The starting design is an 83-residue minibinder whose three helices sit against the loops of the F5/8 type C domain of mouse lactadherin.

Target sequence: CSTQLGMEGGAIADSQISASSVYMGFMGLQRWGPELARLYRTGIVNAWTASNYDSKPWIQVNLLRKMRVSGVMTQGASRAGRAEYLKTFKVAYSLDGRKFEFIQDESGGDKEFLGNLDNNSLKVNMFNPTLEAQYIKLYPVSCHRGCTLRFELLGC

Starting binder: GPLLANMNEAELRRYLRERLGRVKESIRDVYAEQGKSFDENMSPGEEERFLDDLVDYVMNISQAYPGMNFEDFLQYLRGALRQ

Folding the sequences together gives this model.
């Protein structure tokens, strides 16, 4: 149970992906929207970046049905010629899109996953146990320069 | 003129700060074509945020266009605003 669920391949449509905020750039001319947060996406604007004024950023995928979600793969991006990436993040999940639970660590606190160390290398985090969820949210906790993300979900 | 991609962030910020009038003029001109007005009345803080976003924008697009000077950037900006 570790098949790509479709951020990279497109099986997850743009309409299934939402975020707390979007950095729109100079004069609103560059939308760093959640629909772009797809693993290995290329281009001048190729990732999601949260607004500079967002105090609790998140990005959400609605898988449209209950699925088993076994992990996440994250990448940063080069934005404005500089590496940006999530250094750590938390994961929340839900069956109904209203009641969300965070993945817990062994001590009973919300697990803070180690993310990336550069703008392009892949970081894989597996979930143990595997989640049963329709909705997955990633909450950046610590970011390098900006909370800029490309990712893929793993499951079946 | 000098290529924007050849400047580091601090150099580019200084360079663009000196030319903000030209950037605002380009925005005003395109907005006027569209029957819109551009509010150029900016507090010092608003102007710094404007410049911050401008620097980010130029640094991002100059990666794709390493031969772009300031006049080329103004043409690029006018095209982008017309879309």
């Amino acid at each position: 149970c570790s098949t790509q669920l479709g951020m990279e391949g497109g099986a997850i449509a743009d309409s299934q992906i939402s975020a707390s905020s979007v950095y729109m750039g100079f004069m609103g001319l560059q939308r760093w929207g959640p629909e772009l947060a797809r693993l290995y996406r290329t281009g001048i604007v190729n990732a999601w970046t949260a607004s500079n004024y967002d105090s609790k950023p998140w990005i959400q995928v609605n898988l449209l049905r209950k699925m088993r979600v076994s992990g996440v793969m994250t990448q940063g991006a080069s934005r404005a010629g500089r590496a940006e990436y999530l250094k750590t993040f938390k994961v929340a999940y839900s069956l109904d899109g209203r009641k969300f639970e965070f993945i817990q660590d062994e001590s009973g606190g919300d697990k803070e996953f180690l993310g990336n160390l550069d703008n392009n290398s892949l970081k894989v985090n597996m979930f143990n146990p595997t989640l049963e969820a329709q909705y997955i949210k990633l909450y950046p906790v610590s970011c390098h320069r900006g909370c800029t993300l490309r990712f893929e979900l793993l499951g079946c | 003129g000098p290529l924007l991609a050849n400047m580091n962030e601090a150099e580019l910020r200084r360079y663009l700060r000196e030319r903000l009038g030209r950037v605002k003029e380009s925005i005003r001109d395109v907005y006027a074509e569209q029957g819109k007005s551009f509010d150029e009345n900016m507090s010092p803080g608003e102007e710094e945020r404007f410049l911050d976003d401008l620097v980010d924008y130029v640094m991002n697009i100059s990666q794709a266009y390493p031969g772009m000077n300031f006049e080329d950037f103004l043409q690029y900006l006018r095209g982008a605003l017309r879309q």

Binder Ile27, Phe38, Phe50, Leu54, Tyr57, Leu77, Ala80 and Leu81 gather around a hydrophobic target loop bearing Phe26, Met27 and Leu29. Binder helix 2 also reaches target Ile44 and Ala80, and its Asp56 forms salt bridges with target Arg79 and Arg82.

All structures and effects on binding here are computed predictions, not measurements. Each step edits the current lead, the best design so far.

## Step 1

Problem: What does p.Asp56Asn + p.Asn60Glu do in helix 2?

Solution: It underperforms in silico and is dropped. Binder Asn56 trades both salt bridges for a hydrogen bond to target Arg82, while binder Glu60 loses the hydrogen bond to the target Ile44 backbone. Either change could contribute.

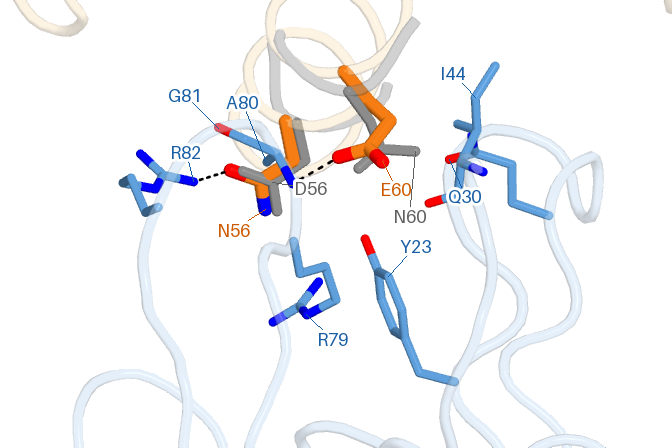
Binder p.Asp56Asn + p.Asn60Glu near target Ile44, Arg79 and Arg82, with old side chains gray, new ones orange and target residues blue. In every panel, a dashed line is a polar contact in that particular model; a bond that most other predictions lack is treated as absent in the text.

## Step 2

Problem: How does p.Ile27Phe + p.Asp53Phe fare, across helices 1 and 2?

Solution: The predicted loss is large, so the start remains the current lead. Binder Ile27 originally touches target Phe26 and Met27, and binder Asp53 hydrogen-bonds to target Tyr23. The rings may crowd this region, but the variant cannot be placed reliably enough to tell.

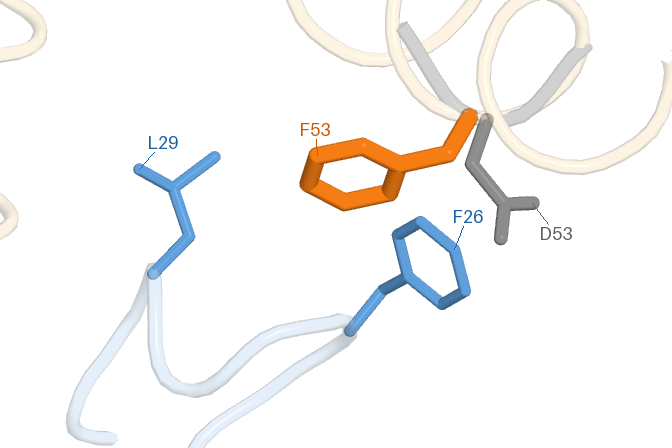
Binder p.Asp53Phe with target Phe26 and Leu29, the old binder overlaid on the new pose.

## Step 3

Problem: What follows from p.Glu9Tyr + p.Asn60Tyr, in helices 1 and 2?

Solution: The pair is predicted to be deleterious and is discarded. Binder Tyr9 replaces a salt bridge to target Arg82 with a hydrogen bond. Binder Tyr60 rests against target Ile44 and Val45 without asparagine's bonds to the target backbone. The added packing may not repay the lost polar contacts.

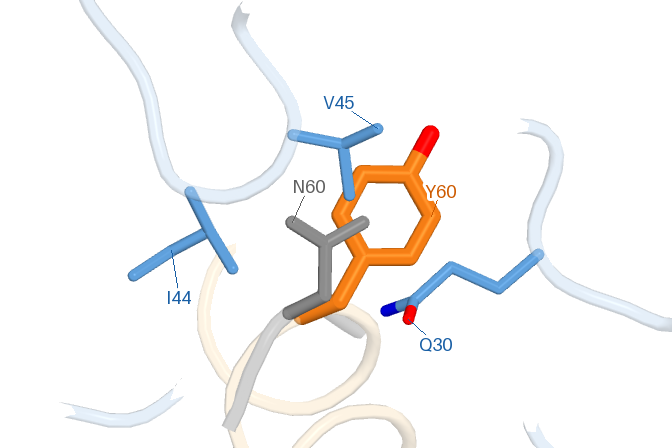
Binder p.Asn60Tyr with target Gln30, Ile44 and Val45, the old binder overlaid on the new pose.

## Step 4

Problem: How does p.Tyr31Leu + p.Asn60Leu perform, in the same two helices?

Solution: It gives a predicted loss and is not kept. Binder position 31 loses its faint contact with target Met27. Binder Leu60 touches target Gln30, Ile44 and Ala80, but its side chain cannot hydrogen-bond, a plausible cost.

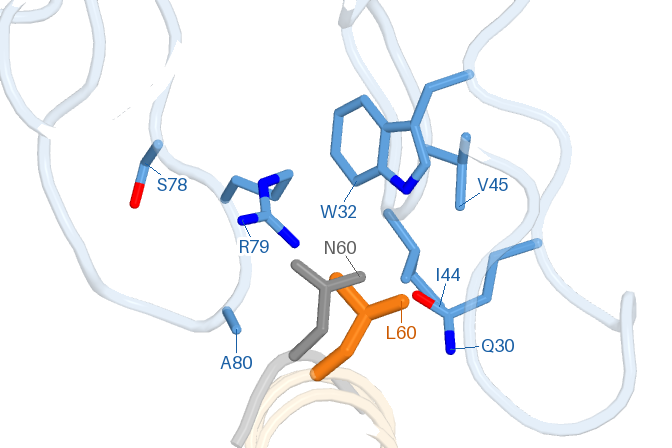
Binder p.Asn60Leu among target Gln30, Ile44 and Ala80.

## Step 5

Problem: What happens with p.Gly21Pro + p.Ile27Ala in helix 1?

Solution: The variant slightly underperforms in silico, leaving the current lead unchanged. Binder Ala27 still reaches target Met27 but no longer Phe26. Binder position 21 stays off the interface, though proline might strain its helix.

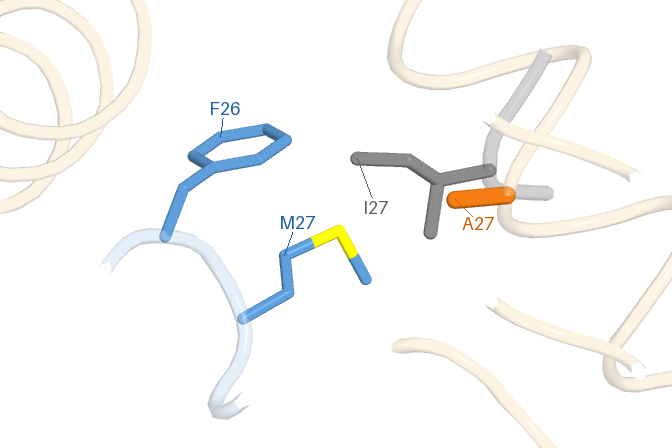
Binder p.Ile27Ala beside target Phe26 and Met27.

## Step 6

Problem: What is the effect of p.Phe50Tyr + p.Asp56Asn in helix 2?

Solution: This design outperforms the start in silico and becomes the current lead. The pose shifts, with binder Tyr50 still against target Phe26. Binder Asn56 exchanges the salt bridges for hydrogen bonds to target Gln30 and the Ile44 backbone, and binder Arg13 now bonds to the target Ala80 backbone. Unlike aspartate, an amide can donate hydrogen bonds, which may suit this pose. Since the same edit appears in step 1, any benefit seems to depend on context.

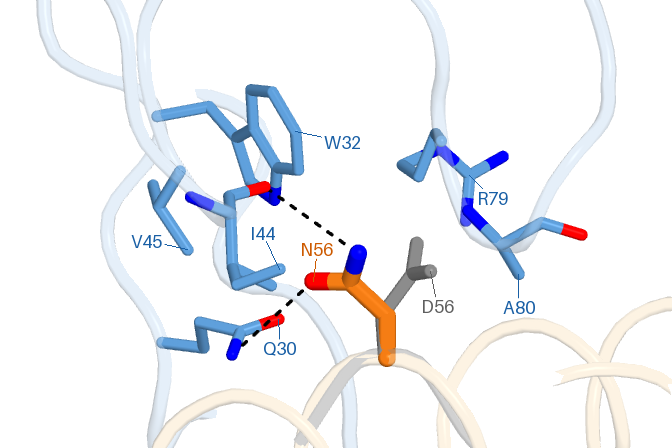
Binder p.Asp56Asn with target Gln30, Ile44 and Arg79, the old binder overlaid on the new pose.

## Step 7

Problem: How does p.Arg13Tyr + p.Tyr50Leu + p.Met59Phe fare, spanning helices 1 and 2?

Solution: A large predicted loss rules it out. Binder Tyr13 lacks arginine's bond to the target Ala80 backbone, binder Leu50 meets target Phe26 without a ring, and binder position 59 moves from target Ile44 to Ala80. Their effects cannot be separated.

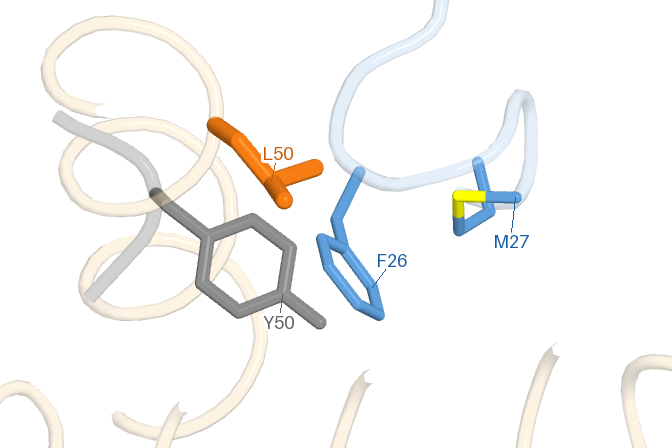
Binder p.Tyr50Leu beside target Phe26 and Met27.

## Step 8

Problem: What does p.Ile27Val alone do in helix 1?

Solution: It is predicted to be slightly beneficial and is carried forward. One carbon smaller, binder Val27 keeps the contact with target Met27, while binder Asp52 loses a salt bridge to target Arg145. These contacts do not explain the gain.

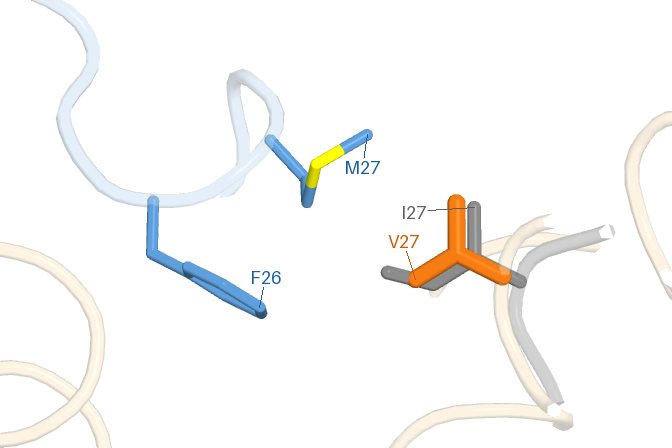
Binder p.Ile27Val beside target Phe26 and Met27.

## Step 9

Problem: What comes of p.Arg49Ala + p.Asn60Glu + p.Ala64Arg along helix 2?

Solution: A slight predicted gain makes this the current lead. Removing binder Arg49 gives up a bond to the target Arg145 backbone but may relieve repulsion from target Arg79, which now pairs with binder Asp53. Binder Glu60 still touches target Ile44, adding contact with target Val45 and a hydrogen bond to target Gln30. Binder position 64 has no lasting contact before or after.

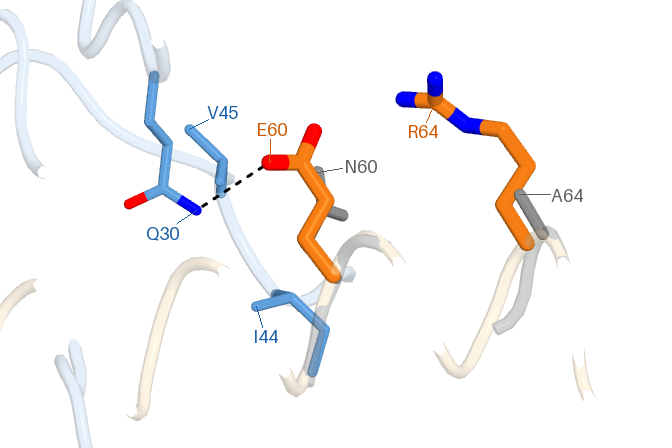
Binder p.Asn60Glu + p.Ala64Arg with target Gln30, Ile44 and Val45.

## Step 10

Problem: How does p.Asn56Phe + p.Leu77Phe perform, in helices 2 and 3?

Solution: It underperforms by a wide margin in silico and is dropped. Binder Phe77 extends from target Phe26 to Met27 and Leu29. Binder Phe56 reaches target Trp32 but loses the side-chain hydrogen bond to target Gln30. Broader packing apparently cannot replace a polar fit.

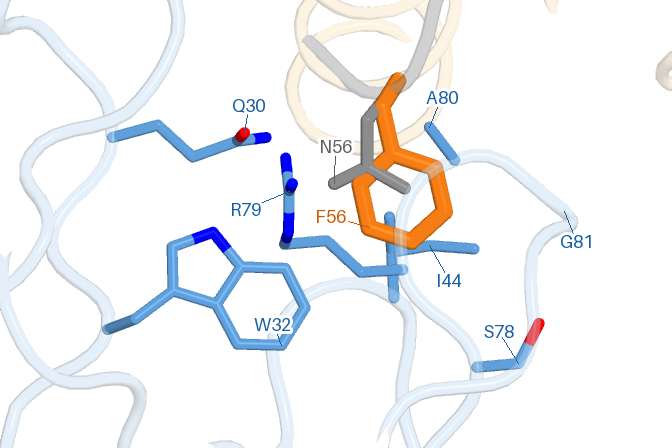
Binder p.Asn56Phe among target Gln30, Trp32, Ile44 and Arg79.

## Step 11

Problem: What does p.Tyr57Thr alone do in helix 2?

Solution: It is predicted to be strongly deleterious, so tyrosine stays. Binder Thr57 still touches target Phe26 and Leu29, but binder Val27 and Phe38 lose target Met27. The large ring may seat this whole loop, and threonine is also less suited to helices.

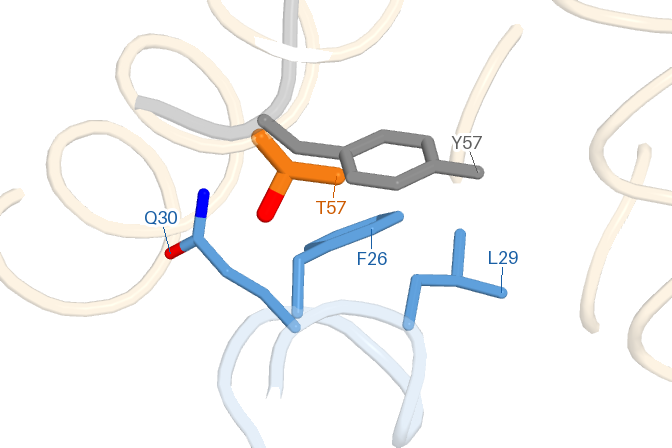
Binder p.Tyr57Thr beside target Phe26, Leu29 and Gln30.

## Step 12

Problem: What follows from p.Glu9Leu + p.Ser26Ala in helix 1?

Solution: The pair brings a predicted gain and is kept. Binder Leu9 touches target Ala80, where glutamate also reached target Gly81. Binder Asn56 recovers its bond to the target Ile44 backbone, lost in step 9, while binder Asp53 loses its salt bridge. Binder position 26 stays off the interface. Both new residues favor helices, which may help.

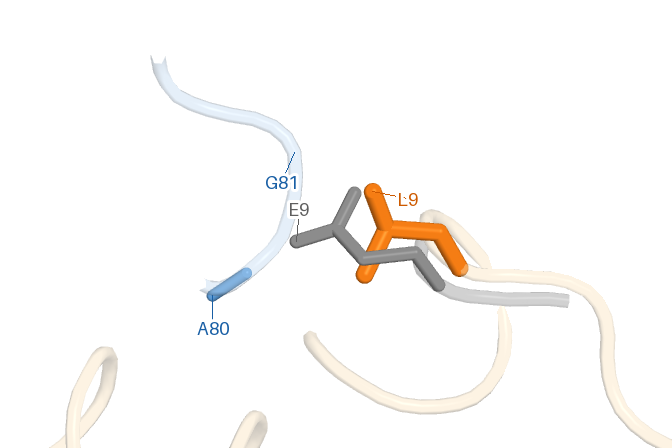
Binder p.Glu9Leu beside target Ala80 and Gly81.

## Step 13

Problem: What happens with p.Leu9Tyr + p.Val23Leu, also in helix 1?

Solution: The predicted loss is large, and neither edit is retained. Binder positions 9 and 23 still meet target Ala80 and Phe26, respectively. However, binder Arg13 loses its bond to the target backbone and binder Val27 leaves target Met27, suggesting that the extra bulk displaces the helix.

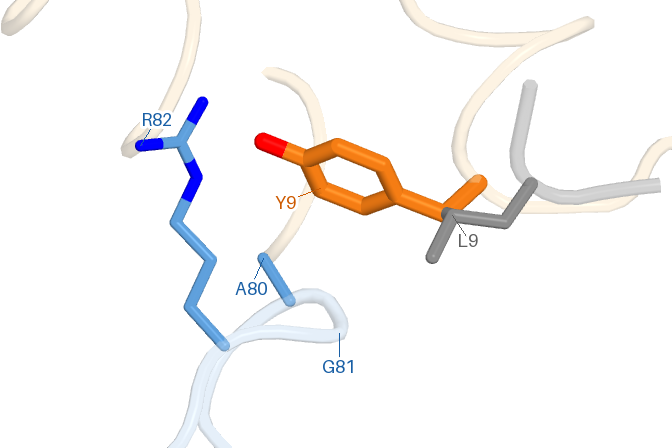
Binder p.Leu9Tyr beside target Ala80, Gly81 and Arg82.

## Step 14

Problem: How does p.Leu9Phe + p.Arg13Gln + p.Asn56Leu fare, across helices 1 and 2?

Solution: It underperforms the current lead in silico and is set aside. Binder Phe9 stays on target Ala80, but binder Gln13 disengages. Binder Leu56 keeps its backbone bond to target Gln30 while losing asparagine's other hydrogen bonds, probably part of the cost.

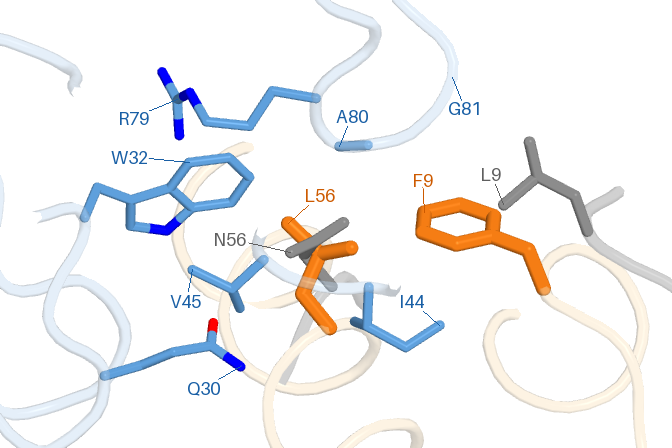
Binder p.Leu9Phe + p.Asn56Leu with target Gln30, Ile44, Arg79 and Ala80.

## What the predictions favor

The best design comes from step 12 and far outperforms the start in silico, with a confidently modelled interface. It carries p.Glu9Leu + p.Ser26Ala + p.Ile27Val + p.Arg49Ala + p.Phe50Tyr + p.Asp56Asn + p.Asn60Glu + p.Ala64Arg.

Final binder: GPLLANMNLAELRRYLRERLGRVKEAVRDVYAEQGKSFDENMSPGEEEAYLDDLVNYVMEISQRYPGMNFEDFLQYLRGALRQ

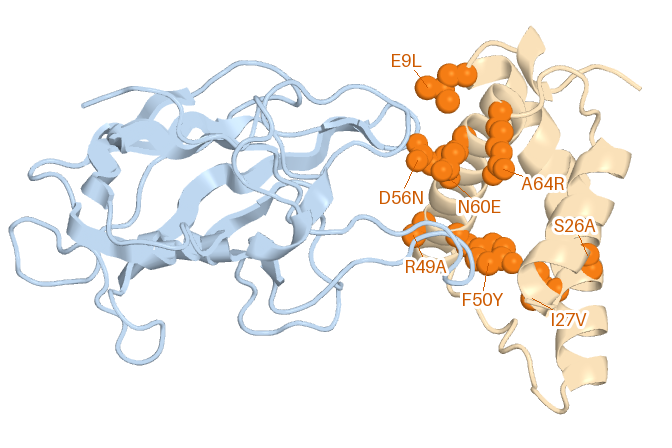
The final complex, with the target pale blue, the binder pale orange and side chains that differ from the start as orange spheres.

Around target Phe26, Met27 and Leu29, the predictions favor a hydrophobic cradle that includes binder Val23, Val27, Tyr50, Tyr57 and Leu77. Single edits support the large ring at 57 and, slightly, the compact valine at 27. Other preferences are inferred from combined edits.

Near target Gln30, Ile44 and Ala80, they favor hydrogen-bonding side chains at binder Arg13, Asn56 and Glu60, with a moderately sized leucine at 9. Binder Asp52 and Asp53 supply polar partners for target Arg82 and Tyr23.

They argue against aromatic rings at binder positions 9 and 27, hydrophobic replacements at 53, 56 or 60, removal of Arg13, and possibly positive charge near target Arg79.